Researcher: This site is mostly helix, with greasy and aromatic side chains set among charged ones, so a binder has to cover the former without stranding the latter. The target is a FecR N-terminal domain-containing protein from Nitrosospira briensis, possibly just one domain of it, and the binder is a nanobody.

The target sequence: MAGVQREDIVWKTAVEWVIREHGSSNSADLKELIAWLNQDSSHRAAYEEASRIWLLAVFVPSSTPPSNE

The starting nanobody: QVQLQESGGGLVQPGGSLRLSCAASGFTSRIHLMRWYRQAPGEEREFVAFIIPIVDYTNYADSVKGRFTISRDNGKNTLYLQMNSLKPEDTAVYFCVADAFRRPPSWGQGTQVTVSS

Modeller: Every effect on binding here is estimated from modelled structures and is untested by experiment. Numbering is sequential along each chain, not by an antibody scheme.

Researcher: With the start as the running best, how do L33F and F50K together change binding?

Modeller: They are predicted to erode it severely. The binder's Leu33 in CDR1 touches the target's Ala57, and its Phe50 in CDR2 lies against the target's Trp54 and Ala57. The candidate has no reliable pose. Added bulk or a charge on this nonpolar patch could be responsible.

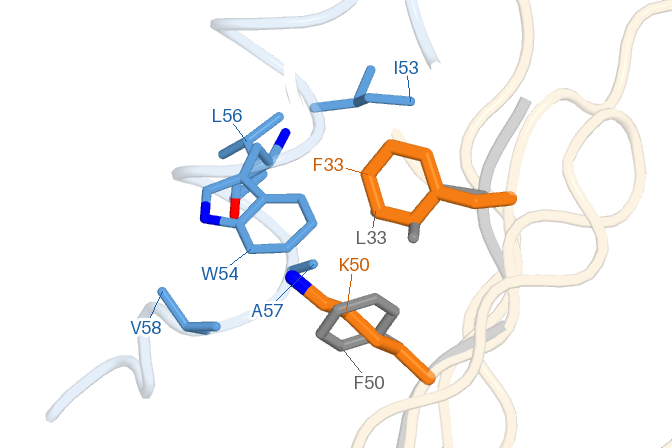
L33F and F50K laid onto the earlier pose near the target's Trp54 and Ala57, with old side chains gray, new ones orange and target residues blue. These views use one predicted model apiece and draw its polar contacts as dashes; some don't hold up in repeat predictions, and the text doesn't count them.

Researcher: Does L33Y alone hold the target more firmly than the running best?

Modeller: No, less firmly in the prediction. The pose again becomes uncertain, which suggests that the space by the target's Ala57 suits leucine better than a ring.

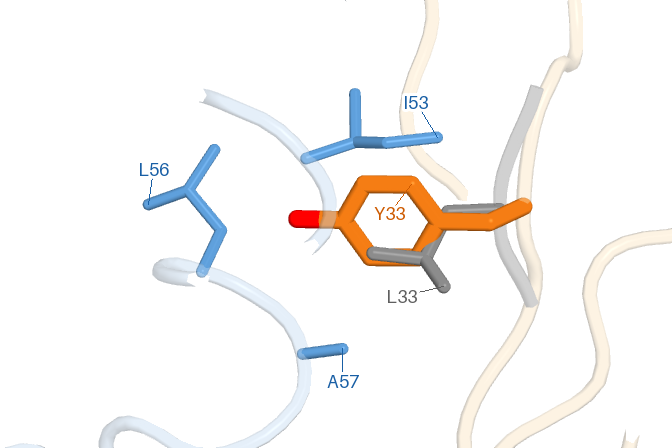
L33Y laid onto the earlier pose near the target's Ile53, Leu56 and Ala57.

Researcher: How does binding shift, if at all, with H32L and I54V?

Modeller: Predicted binding hardly shifts, so neither edit is kept. In CDR1, Leu32 gives up histidine's hydrogen bond to the target's Glu49 but touches it, along with Trp11 and Ile53. In CDR2, the smaller Val54 still reaches the target's Trp11, Lys12 and Val15.

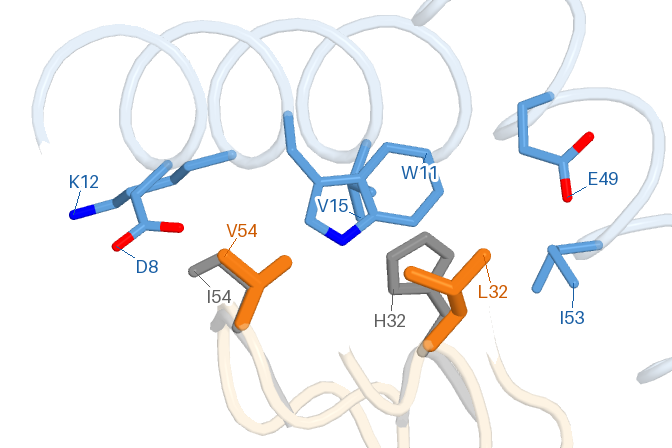
H32L and I54V with the target's Trp11, Lys12, Val15, Glu49 and Ile53.

Researcher: Would L33R with I54T be a gain or a loss?

Modeller: A large predicted loss, with no dependable pose. Both edits put polar groups where the binder had hydrocarbon, against the target's Ala57 and its Trp11 and Val15 patch. Either could be costly.

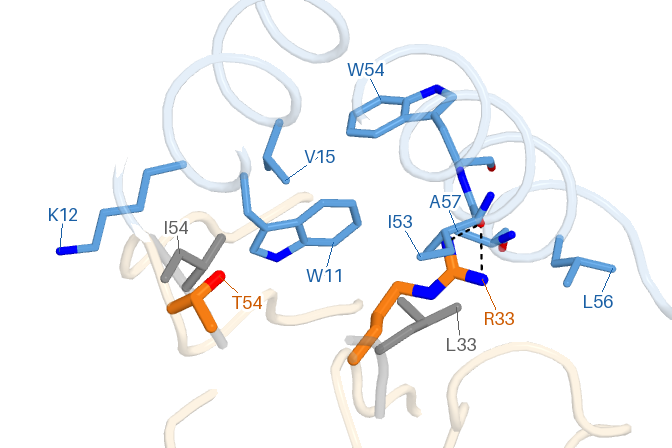
L33R and I54T with the target's Trp11, Lys12, Val15 and Ala57.

Researcher: Is F50Q with F101Y bad news for binding?

Modeller: No, the prediction is good news, and this becomes the running best. The binder's Gln50 gives up phenylalanine's contact with the target's Trp54 but hydrogen-bonds to the backbone of Ala57. Tyr101 in CDR3 rests against the target's Glu49, as Phe101 did. The pose moves, and the binder's Asp99 gains a salt bridge to the target's Arg52. The new hydrogen bond may help, but neither edit can be credited alone.

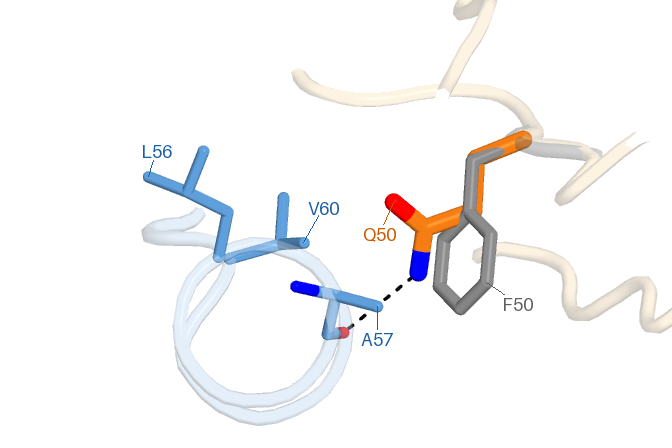
F50Q, with the old binder laid onto the new pose, near the target's Leu56, Ala57 and Val60.

Researcher: How does H32Y change binding from there?

Modeller: It sharply erodes predicted binding. The binder's His32 sits against the target's Trp11, Glu49 and Ile53 and hydrogen-bonds to Glu49. With tyrosine no trustworthy pose emerges, perhaps because the larger ring does not fit.

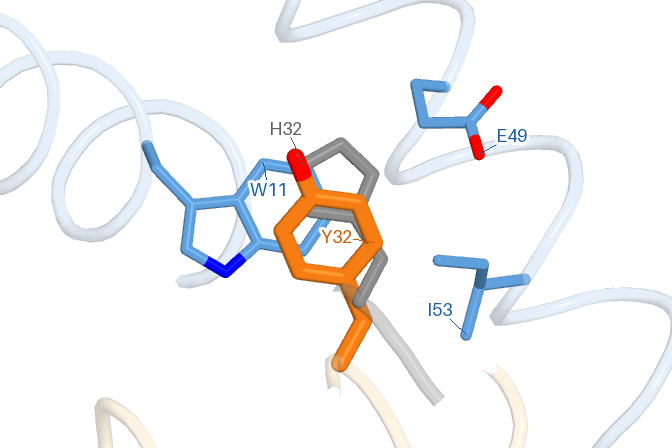
H32Y with the target's Trp11, Glu49 and Ile53.

Researcher: Does H32F bind more firmly than the running best?

Modeller: No, it is expected to bind far less firmly, and its pose is also unresolved. So tyrosine's hydroxyl is unlikely to be the whole problem. Phenylalanine is still bulkier than histidine and cannot hydrogen-bond to the target's Glu49.

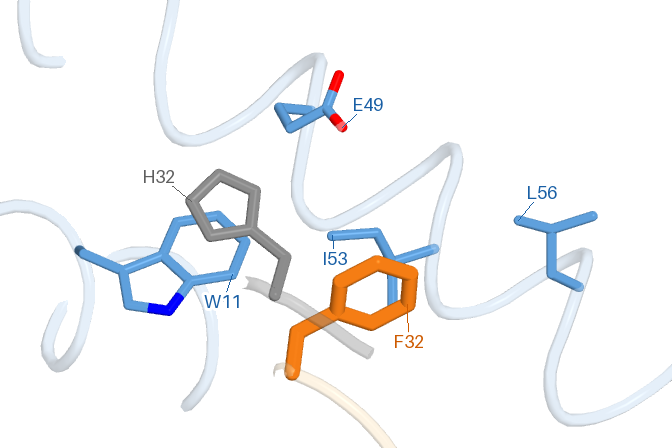
H32F with the target's Trp11, Glu49, Ile53 and Leu56.

Researcher: Which way does binding shift with D99F?

Modeller: Upward in the model, making this the running best. This CDR3 position trades its salt bridge with the target's Arg52 for contact with the target's Leu56. Covering a nonpolar side chain plausibly pays more than an ion pair that competes with water.

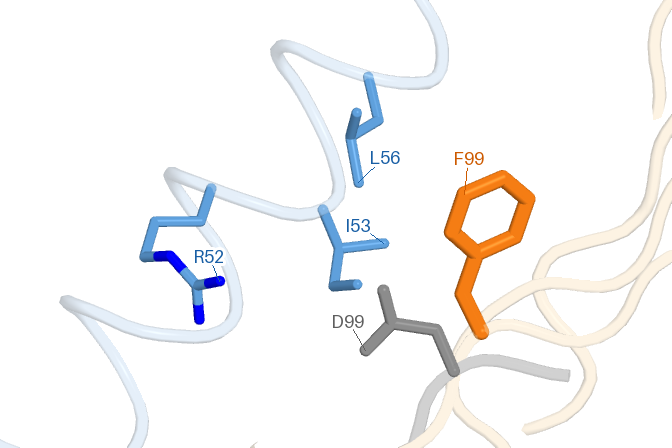
D99F with the target's Arg52, Ile53 and Leu56.

Researcher: Is R30F a gain or a loss?

Modeller: Neither, by the prediction, and it is not kept. Arg30 in CDR1 touches the target's Trp11 and forms a salt bridge with its Asp8, while Phe30 finds no lasting contact. The binder's Phe99 also leaves the target's Leu56, but its Arg45 gains a backbone hydrogen bond with the target's Thr64. The salt bridge looks dispensable, unless these changes offset each other.

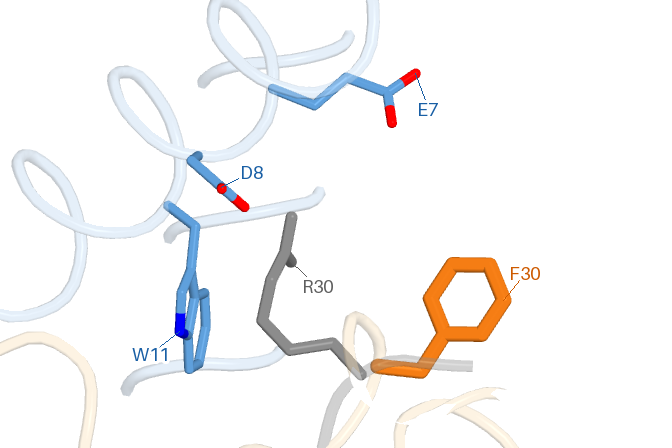
R30F with the target's Glu7, Asp8 and Trp11.

Researcher: Is R35I with Q50M bad news?

Modeller: Yes, very bad news for predicted binding. The binder's Arg35 in CDR1 and Gln50 hydrogen-bond to the target's backbone at Leu56 and Ala57, respectively, and both bonds go. In the shifted pose, Ile35 meets the target's Val60 and Met50 only grazes Ala57. Nonpolar contact seems a poor substitute here.

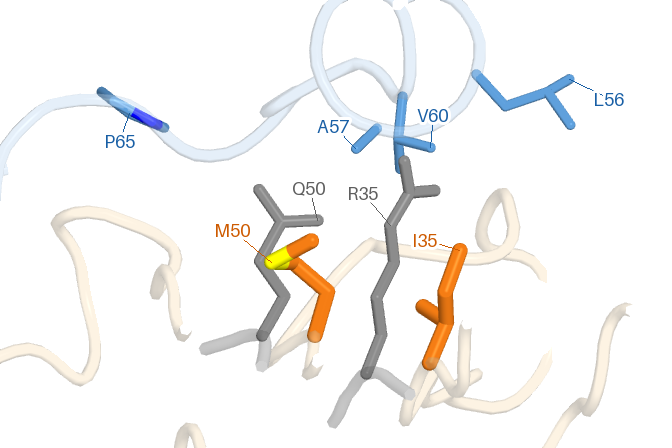
R35I and Q50M with the target's Leu56, Ala57 and Val60.

Researcher: What do R35E and N59T do to binding?

Modeller: They are predicted to erode it heavily, leaving no credible pose. Glutamate cannot donate arginine's hydrogen bond to the backbone of the target's Leu56. Asn59 in CDR2 only brushes the target's Ala57, so I suspect R35E more, though it is not isolated.

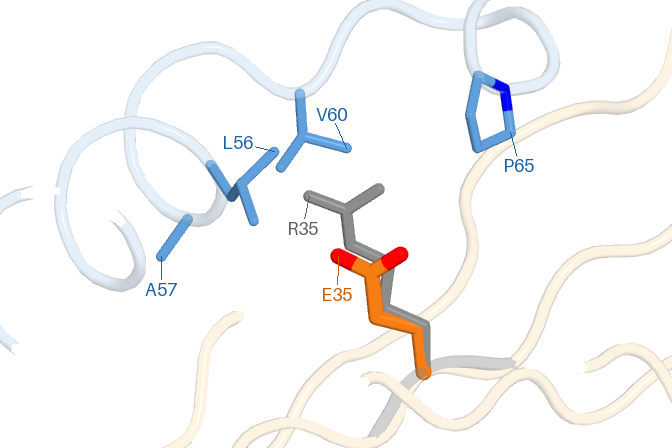
R35E laid onto the earlier pose near the target's Leu56, Ala57 and Val60.

Researcher: Do R30K and R35Y leave the target bound more firmly?

Modeller: No, far less firmly in the model, and the binder has no clear placement. Lysine keeps the charge that pairs with the target's Asp8, and even phenylalanine was tolerated at binder position 30. That points toward R35Y, whose rigid ring may not reproduce arginine's bond to the target's Leu56.

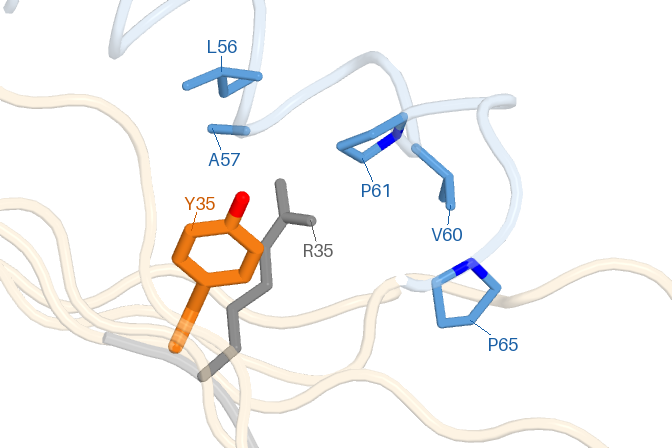
R35Y with the target's Leu56, Ala57, Val60 and Pro61.

Researcher: How does binding shift with Y57W and R103S?

Modeller: Predicted binding shifts upward, and this is the new running best. Trp57 in CDR2 keeps tyrosine's contacts with the target's Ile19 and Trp54 and extends to Ala57, while the binder's Ile52 also meets Trp54. Position 103 in CDR3 has no stable target contact before or after. The broader ring is the likelier cause, though removing a charge could contribute.

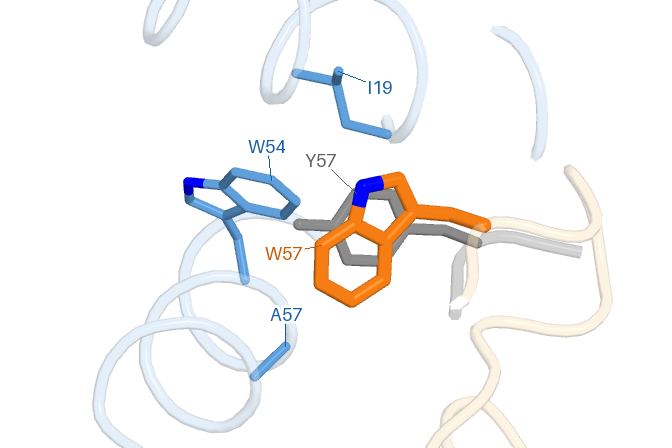
Y57W with the target's Ile19, Trp54 and Ala57.

Researcher: Would H32L with Y101F be a gain or a loss?

Modeller: A large computed loss. The binder's Leu32 loses the hydrogen bond to the target's Glu49 and lies against Trp11, Val15, Ala50 and Ile53. Phe101 spreads onto the target's Glu7, Trp11 and Ala46, but the pose shifts and the binder's Ile54 leaves Trp11. New contacts need not mean a better fit.

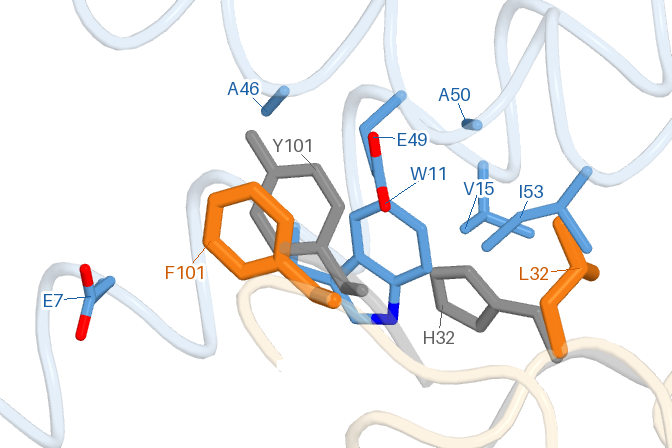
H32L and Y101F, with the old binder laid onto the new pose, near the target's Trp11, Glu49 and Ile53.

Researcher: Is R35H with R102S bad news?

Modeller: Yes, predicted binding falls. The binder's shorter His35 loses the bond to the backbone of the target's Leu56 and scarcely reaches Val60. Position 102 in CDR3 only skims the target's Arg52 either way, so the lost bond is the likelier cause.

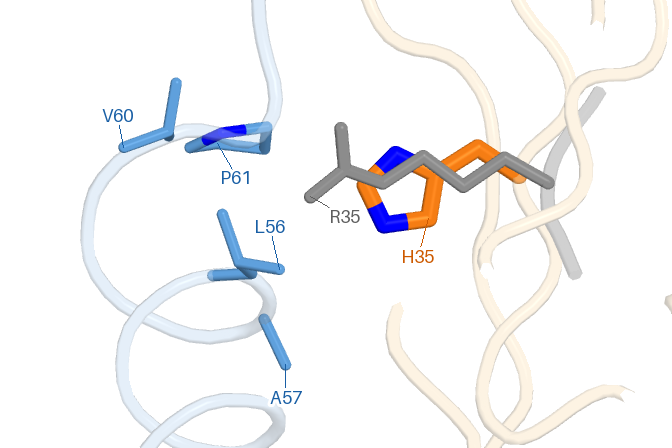
R35H with the target's Leu56, Ala57, Val60 and Pro61.

Researcher: How do H32L and S103E change binding?

Modeller: They greatly erode it in the prediction. The binder's Glu103 finds no lasting partner, while Leu32 again loses the bond to the target's Glu49 and moves toward Val15 and Ala50 as the pose shifts. Seeing this with different partner edits implicates H32L. Yet it was tolerated alongside I54V in the starting design, so its cost seems to depend on the surrounding residues.

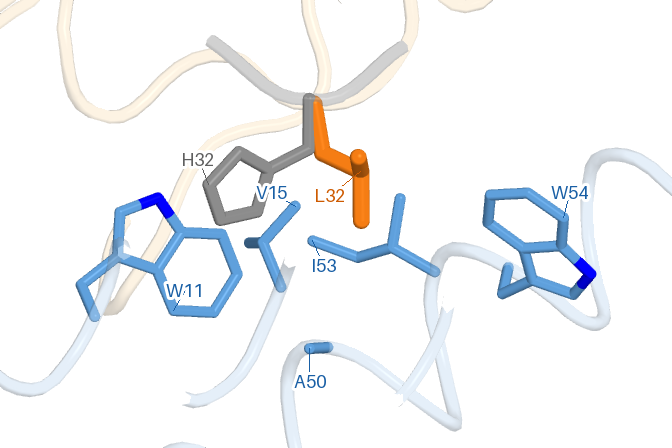
H32L, with the old binder laid onto the new pose, near the target's Trp11, Val15, Ala50 and Ile53.

Researcher: Do I52Y and I54Y hold the target more firmly?

Modeller: No, the modelled hold is far weaker. In CDR2, Tyr52 leaves the target's Ile53 and Trp54 for Val15. Tyr54 only grazes the target's Trp11, where isoleucine also covered Lys12 and Val15. The pose moves, and the binder's His32 and Arg35 lose their hydrogen bonds. The rings together seem too bulky for this helical face.

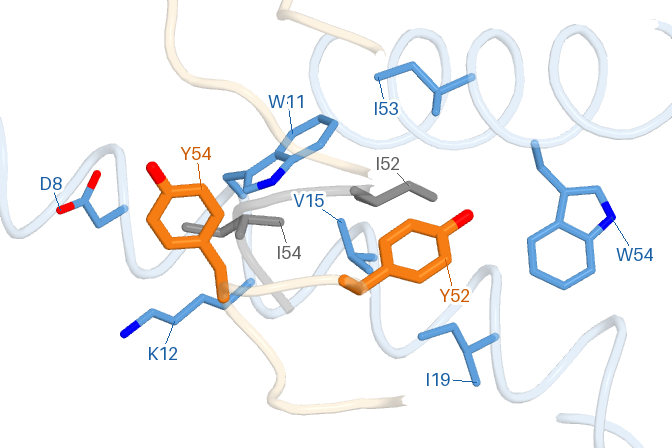
I52Y and I54Y with the target's Trp11, Lys12, Val15, Ile53 and Trp54.

Researcher: Which way does binding shift with H32F and R35I?

Modeller: Steeply downward in the prediction. In an altered pose, the binder's Phe32 leaves the target's Trp11 and Glu49 and lies against Ile53 and Leu56. Ile35 keeps contact with the target's Val60 but cannot bond to the Leu56 backbone. Losing both polar anchors probably lets the binder slip.

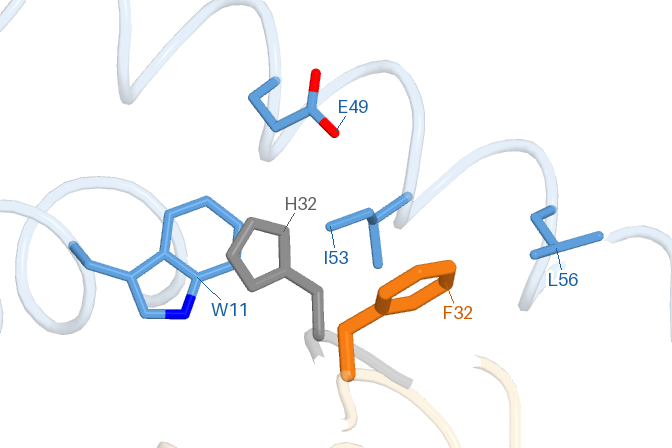
H32F with the target's Trp11, Glu49, Ile53 and Leu56.

Researcher: Which design is best overall?

Modeller: The one carrying F50Q, Y57W, D99F, F101Y and R103S. It is predicted to bind far better than the start, and its modelled interface is a confident one.

Its sequence: QVQLQESGGGLVQPGGSLRLSCAASGFTSRIHLMRWYRQAPGEEREFVAQIIPIVDWTNYADSVKGRFTISRDNGKNTLYLQMNSLKPEDTAVYFCVAFAYRSPPSWGQGTQVTVSS

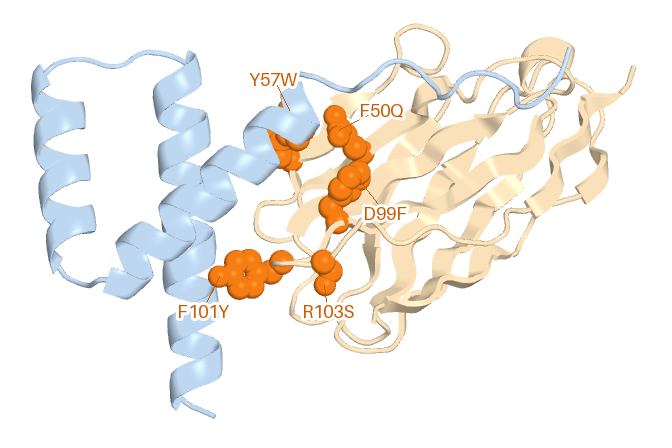
The whole final complex, with the target pale blue, the binder pale orange and side chains that differ from the start as orange spheres.

Researcher: What does this target want from a binder?

Modeller: The predictions favor nonpolar cover held in place by well-aimed hydrogen bonds. On the binder, that means His32 bonding to the target's Glu49, with Arg35 and Gln50 bonding to the target's backbone at Leu56 and Ala57. Every candidate replacing Arg35 fares worse, although each carries another edit too.

Compact aliphatic side chains suit binder positions 33, 52 and 54, facing the target's Ile53, Trp54 and its Trp11 and Val15 patch. Rings suit binder position 99 against the target's Leu56, position 57 over its Ile19 and Trp54, and position 101 beside its Glu49.

The predictions argue against phenylalanine or tyrosine at binder positions 32 and 33, paired tyrosines at 52 and 54, charges on the patch around the target's Ala57, and trading the hydrogen-bonding anchors for more grease.